# Designing a nanobody against a cupin domain-containing protein

The target is a cupin domain-containing protein from Alphaproteobacteria.

Target sequence: MVVASRSGAKLNMNIAALKEKLAADGFREIDVLEWEADRFNETHSHPYTARAYILSGTLTVDCGTEATTCGKGDEFTLEPNIPHTERAGPEGVKFVFGIKR

Starting nanobody, numbered sequentially along the chain: QVQLVESGGGLVQAGGSLRLSCAASRRNIKRYAIAWFRQAPGKEREFVAKIEWIPGITTYGDSVKGRFTISRDNAEYLVYLQMDSLKPEDTAVYYCAALRSLYQSTDESDFEYWGQGTQVTVSS

A model of the two together, with the target as the first chain:
Amino acid sequence: MVVASRSGAKLNMNIAALKEKLAADGFREIDVLEWEADRFNETHSHPYTARAYILSGTLTVDCGTEATTCGKGDEFTLEPNIPHTERAGPEGVKFVFGIKR
Amino acid sequence: QVQLVESGGGLVQAGGSLRLSCAASRRNIKRYAIAWFRQAPGKEREFVAKIEWIPGITTYGDSVKGRFTISRDNAEYLVYLQMDSLKPEDTAVYYCAALRSLYQSTDESDFEYWGQGTQVTVSS
């Protein structure tokens, strides 16, 4: 089972460049989202690969066996059909995301 | 601006089923949660159900849990409310509403955009 993963490298935070990178990697439905502080999404799954680039704040994704916290400049990828929770940090989270079906 | 148009209301016998639809404008819909509220005569507007477009999480009011199902059509930008095991107390005007995904709320005062409503009448 592949859990959420985090790139170790700092990324260029230009939104247009991040959208182009997602599209080049085969992701679709690309947009920018923002969630309020401490937002908690209960356990769910989805039938697509999700990838996000964190623009500000933090996002913690918990797949049951471990949790990964991503902050500004981090990449997050979640494989399809993995049950998980999501929690925005105390300052919320803003991110560029895409999905690959 | 998000435009919302409800349809599918009507008269149905108790124990029956009805499906409501909410057509939402396609621009920026992924940045919104879509919800159904209802208002019976002389009562306050009541939260019924909500779906987050991303990540697809649903929330239900206690009075409809287990009987109503909210869902969406990815290709048509439609949100549905399937209402099963209908009761006379479900009689109300049903409203579709939108809340930016920034916020997580079921309080009607937090919803930015509203449809004009569709009447559901459940006869005994």

All structures and binding outcomes here are computed predictions, not measurements.

## K30R/L102R

K30R/L102R is predicted to improve binding and becomes the current lead. In CDR3, R102 keeps leucine's backbone hydrogen bonds to target E34 and E36, and trades contact with W35 for a salt bridge to E34. In CDR1, R30 still touches target E29 but loses lysine's salt bridge. The new charge pair on the acidic E34 strand may explain the gain, though neither change is tested alone.

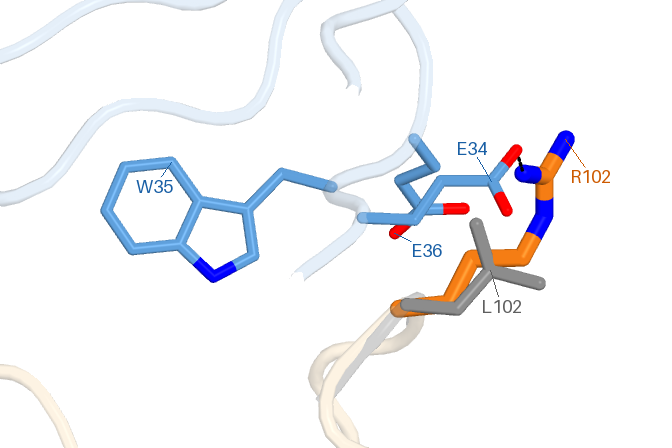
L102R beside target E34, W35 and E36, with the old side chain gray, the new one orange and target residues blue. The close-ups each come from a single predicted structure, whose polar contacts are dashed; the description keeps to bonds found in a majority of the models.

## G56D/Y103K/Q104H

Predicted binding is much stronger with G56D/Y103K/Q104H, which takes over as the current lead. Where CDR2 glycine made no lasting contact, D56 rests against target H46 and hydrogen-bonds to Y48. K103 settles against target E36, which tyrosine only grazed. H104 stays against target R39 and swaps a backbone hydrogen bond to E36 for a hydrogen bond to E42. Both loops probably contribute.

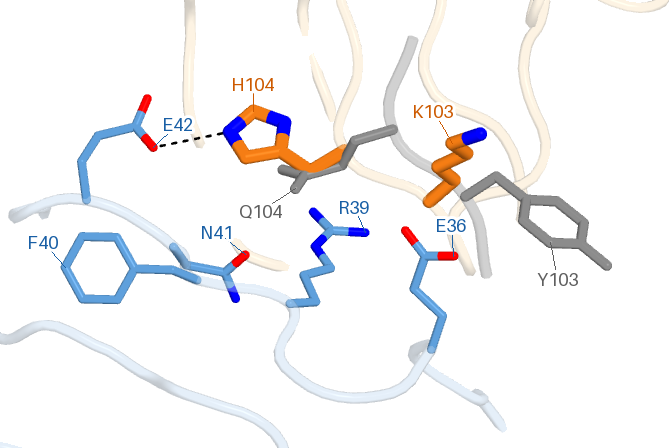
Q104H and Y103K with target E36, R39, F40, N41 and E42.

## R31W/I54S/P55I

R31W/I54S/P55I ranks far worse, and the model cannot place it reliably. In the current lead, R31 pairs with target D31, I54 covers L33, W35 and F97, and P55 sits against W35, N41 and H44. Removing a charge pair while putting a small polar serine on a hydrophobic patch could explain the loss.

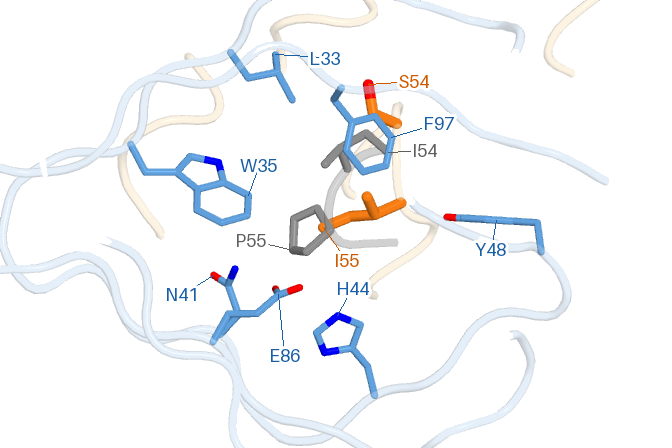
P55I and I54S, laid onto the lead's pose, near target L33, W35, H44 and F97.

## I57L/S101R/R102K

The predicted effect of I57L/S101R/R102K is strongly negative. Unlike serine, binder R101 reaches target D31, V32 and L33, while K102 keeps arginine's contacts and forms a salt bridge with E34. However, L57 loses target E42, and binder D56 loses its hydrogen bond to Y48. These contacts do not readily explain so large a drop.

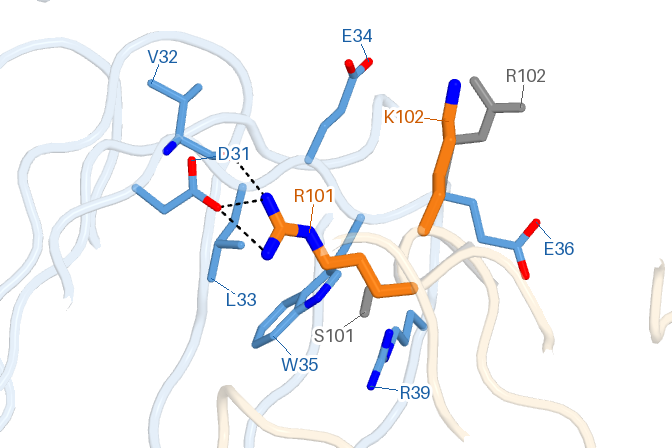
R102K and S101R along target D31 to E36, with R39.

## P55L/I57R/H104L

With P55L/I57R/H104L, the modelled interface deteriorates sharply and no dependable pose emerges. In the current lead, P55 and I57 lie against target N41 and H44, and H104 hydrogen-bonds to E42. Leucine's side chain cannot make that bond, and the CDR2 changes may also disturb the fit.

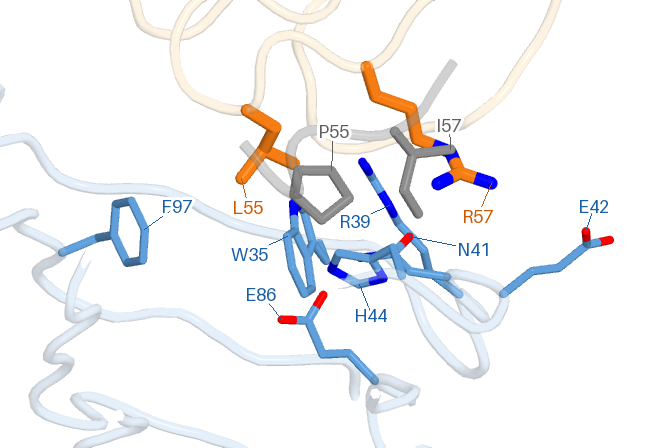
P55L and I57R near target W35, N41, E42 and H44.

## R102W/H104M

R102W/H104M is predicted to impair binding severely, leaving its position on the target uncertain. R102 had lain along target E34 to E36, with H104 bonded to E42. A bulky indole and a nonpolar methionine may suit this acidic stretch poorly.

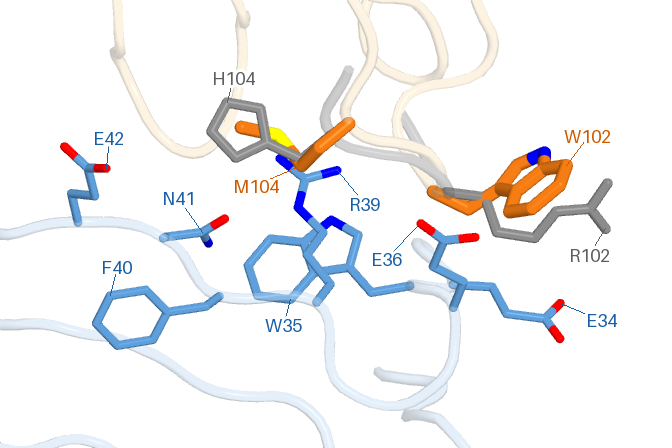
R102W and H104M with target E34 to E36 and R39 to E42.

## R31D/E52D

Predicted binding is weaker for R31D/E52D. Binder residue 31 loses its salt bridge to target D31 and its contact with L33, plausibly because the two aspartates repel. The shorter D52 in CDR2 still pairs with target R39, so the charge reversal is the likelier cause.

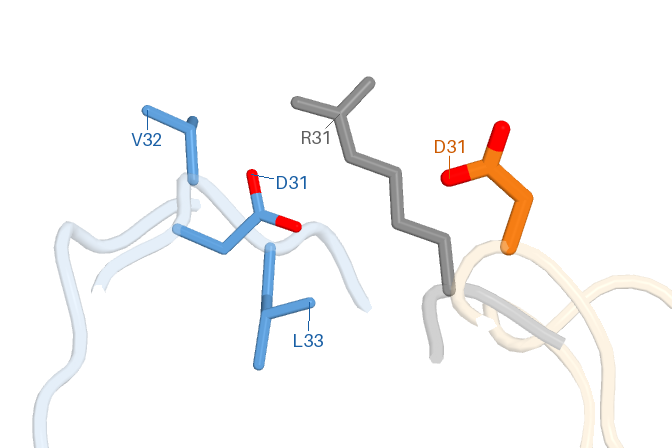
Binder R31D opposite target D31, V32 and L33.

## W53Y/P55H/R102E

W53Y/P55H/R102E ranks much worse and yields no trustworthy pose. It alters CDR2's W53, which hydrogen-bonded to target E29 and touched F97, along with the proline against W35. E102 also brings negative charge toward target E34 and E36, a likely source of repulsion.

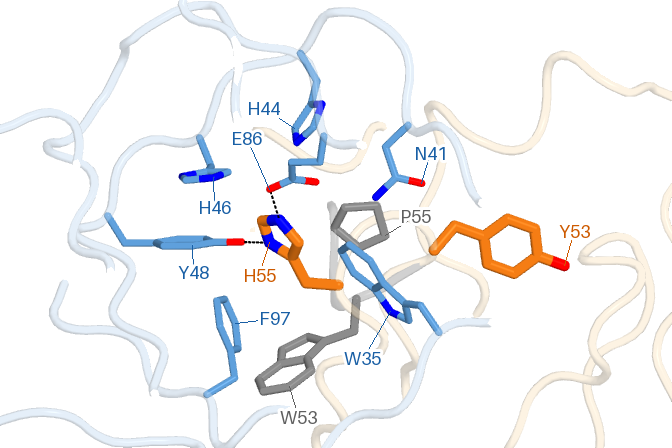
P55H and W53Y near target W35, H44, Y48 and F97.

## R30P/P55E

For R30P/P55E, the predicted effect is heavily negative, and the binding arrangement is unresolved. Proline cannot maintain the salt bridge that R30 makes with target E29 in the current lead. E55 replaces the ring against target W35 and H44 with an acid, which nearby E86 may repel.

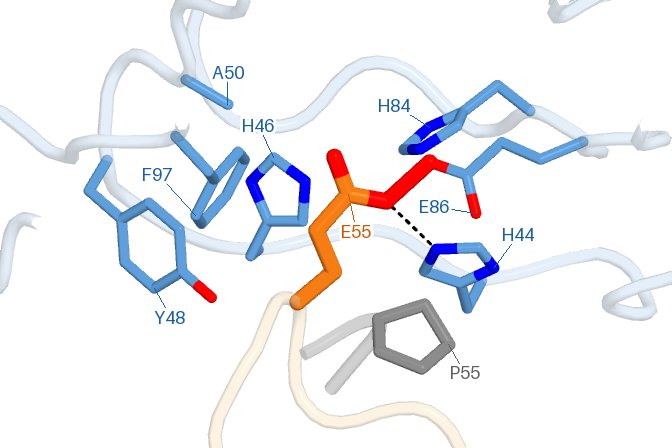
P55E among target H44, H46, Y48, E86 and F97.

## I54V/P55W/R102Q

I54V/P55W/R102Q is predicted to impair binding. W55 reaches further than proline, to target A50, A52, F76, F95 and F97, but the binder shifts. The smaller V54 loses target W35, Q102 loses the backbone bond to E36, and H104 releases E42. Filling the hydrophobic pocket apparently does not make up for a loosened CDR3.

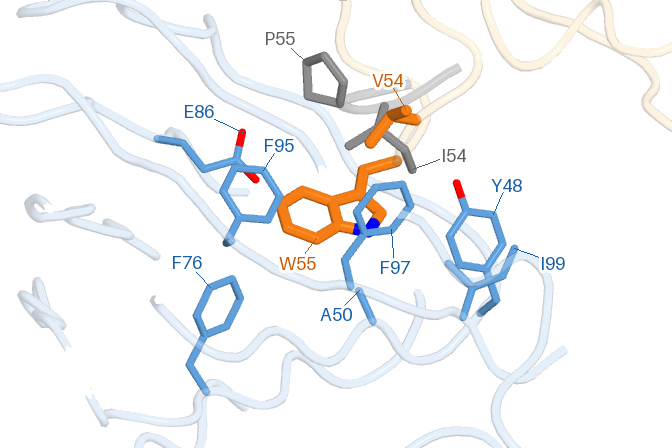
P55W and I54V with target Y48, A50, F76, F95 and F97.

## R102V/K103Y/H104N

R102V/K103Y/H104N leaves predicted binding about the same, so the current lead stays. V102 reproduces arginine's contacts, including the backbone bond to target E36. Y103 keeps E36 and adds a backbone bond to R39, while N104 hydrogen-bonds to the F40 backbone instead of E42. This suggests that positive charge is not essential here when the loop stays seated.

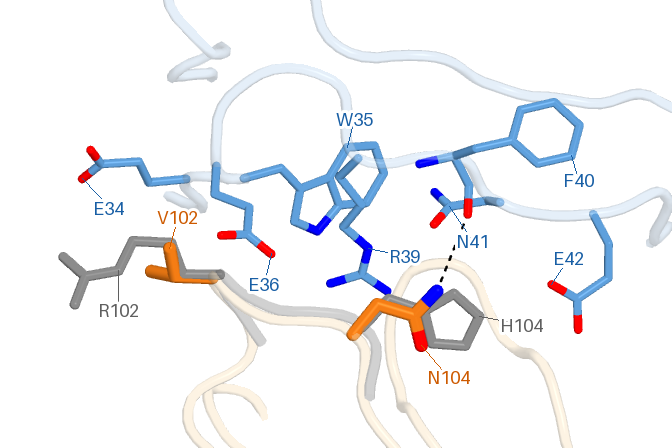
R102V and H104N with target E34 to E36 and R39 to E42.

## I54Y/R102H/K103Y

The modelled interface deteriorates greatly with I54Y/R102H/K103Y. Y54 leaves target L33 and W35 for E29 and I99, keeping F97. H102 loses steady contact with the target, and Y103 only brushes R39. Because Y103 was tolerated in the previous mutant, the changes at 54 and 102 are the stronger suspects.

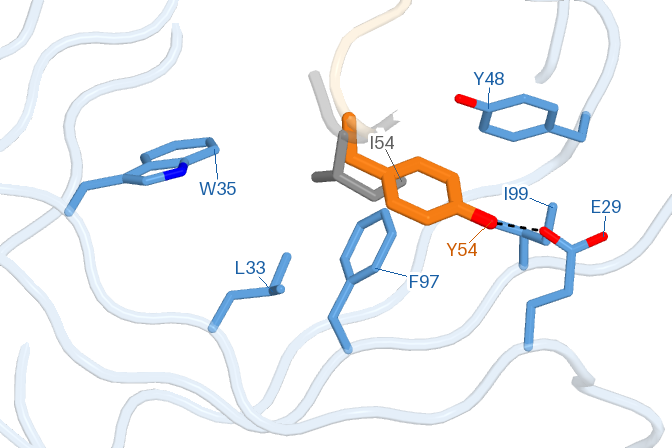
I54Y near target E29, L33, W35, F97 and I99.

## R31K/P55R/S101I

R31K/P55R/S101I ranks better and becomes the current lead. R55 gives up proline's contacts with target N41 and H44, lies along L33, W35 and F97, and forms a salt bridge with E86. Its long, charge-tipped chain seems to suit this mixed pocket, despite the like charge of target R39 nearby.

I101 keeps serine's backbone bond to target R39 and adds hydrophobic contact with L33. K31 still pairs with target D31 and gains a bond to the V32 backbone. Binder D56 exchanges target Y48 for a salt bridge with target R101. No single change can be given the credit.

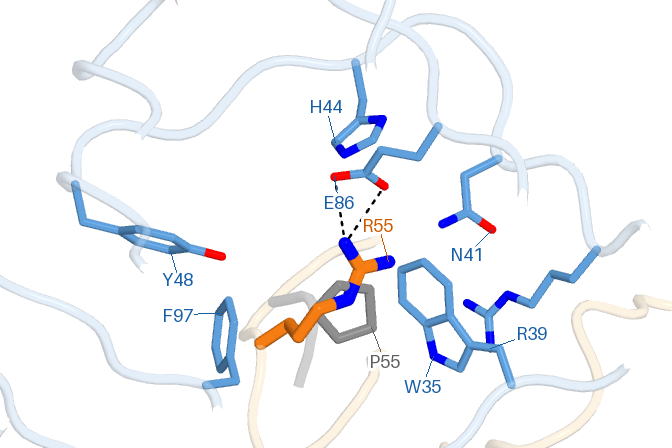
P55R, with the old binder laid onto the new pose, near target W35, R39, E86 and F97.

## S105T/D110K/E112D

Predicted binding weakens with S105T/D110K/E112D. None of these CDR3 positions holds the target before or after, although binder I54 loses contact with target D31. The contacts offer no clear explanation, and an indirect effect on loop shape is possible.

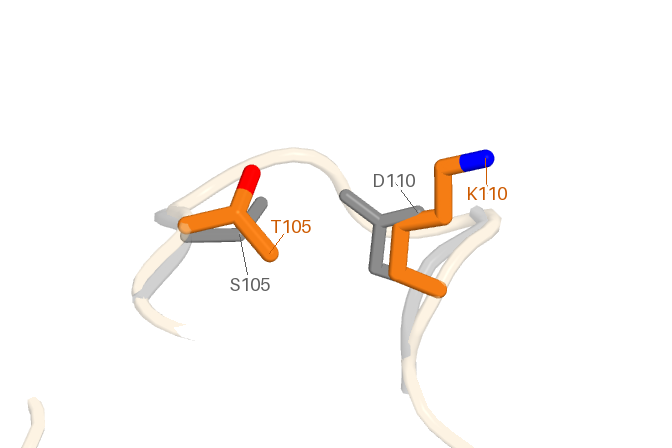
S105T and D110K, with no target residue close enough to draw.

## K31H/E52D/I54F

K31H/E52D/I54F has a strongly negative predicted effect, and its placement is unreliable. Mostly neutral histidine is a poor substitute for K31 opposite target D31, and phenylalanine may crowd I54's site against L33 and F97. D52 reached target R39 in an earlier mutant, but its role here is unclear.

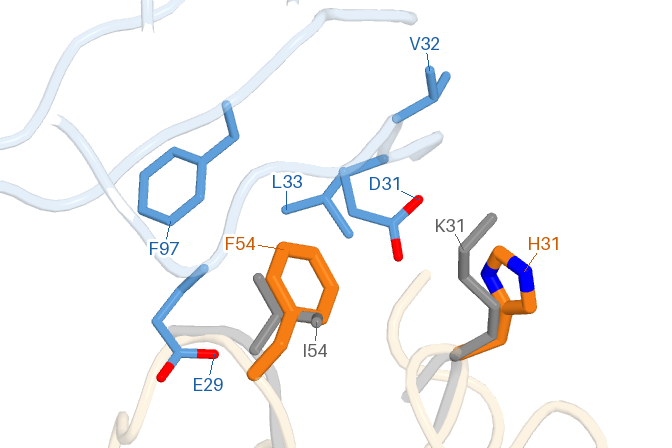
I54F and K31H, laid onto the lead's pose, near target E29, D31, L33 and F97.

## I54D/I57L/R102F

I54D/I57L/R102F ranks far worse, with no convincing pose. D54 puts an acid where isoleucine met target D31, L33 and F97, probably a poor match for both the charge and the hydrophobic surface. F102 cannot keep the salt bridge to target E34, and L57 reshapes the side chain that lay against H44 and H46.

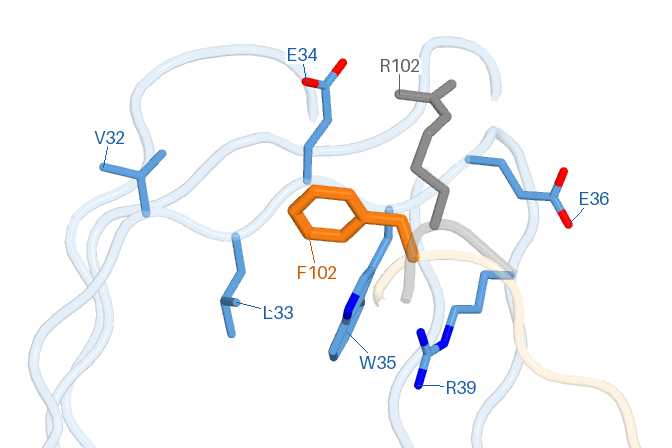
R102F, laid onto the lead's pose, beside target V32 to E36 and R39.

## E52G/I101V/R102S

Predicted binding is much weaker for E52G/I101V/R102S, which the model cannot position with confidence. The changes remove the side chains that formed salt bridges with target R39 and E34, and shorten the one touching L33. Together these losses may leave too little to anchor the loops.

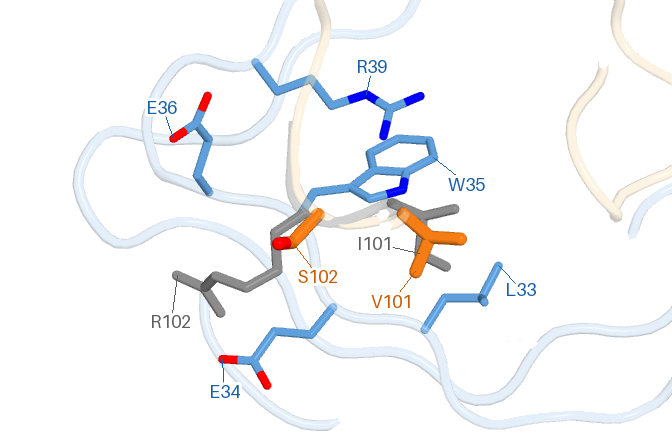
I101V and R102S, laid onto the lead's pose, with target L33 to E36 and R39.

## What the predictions favor

The best design carries K30R/R31K/P55R/G56D/S101I/L102R/Y103K/Q104H. It ranks far better than the starting nanobody, and its interface is predicted with confidence.

Final sequence: QVQLVESGGGLVQAGGSLRLSCAASRRNIRKYAIAWFRQAPGKEREFVAKIEWIRDITTYGDSVKGRFTISRDNAEYLVYLQMDSLKPEDTAVYYCAALRIRKHSTDESDFEYWGQGTQVTVSS

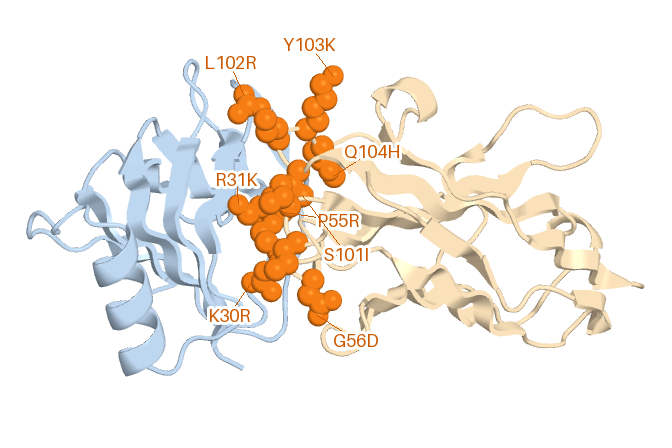
The final complex, with the target pale blue, the binder pale orange and side chains that differ from the start as orange spheres.

Since changes came in groups, the preferences at individual positions are inferences. In CDR1, the predictions favor basic residues at 30 and 31, facing target E29 and D31. In CDR2, they favor isoleucine at 54 against target L33 and F97, and arginine at 55 reaching past W35 to E86. Acids at 52 and 56 pair with target R39 and R101, while binder I57 covers H44 and H46.

In CDR3, the predictions favor a backbone held against target E36 and R39, with a hydrophobic residue at 101 touching L33. Arginine at 102 can pair with target E34, though valine is tolerated in one combination. Position 103 accepts lysine or tyrosine, and 104 suits a hydrogen-bonding residue such as histidine or asparagine.

The patterns to avoid are acids at binder 31, 54, 55 or 102, aromatic rings at 54 or 102, nonpolar residues at 104, and filling the pocket at the expense of CDR3's hold on the target.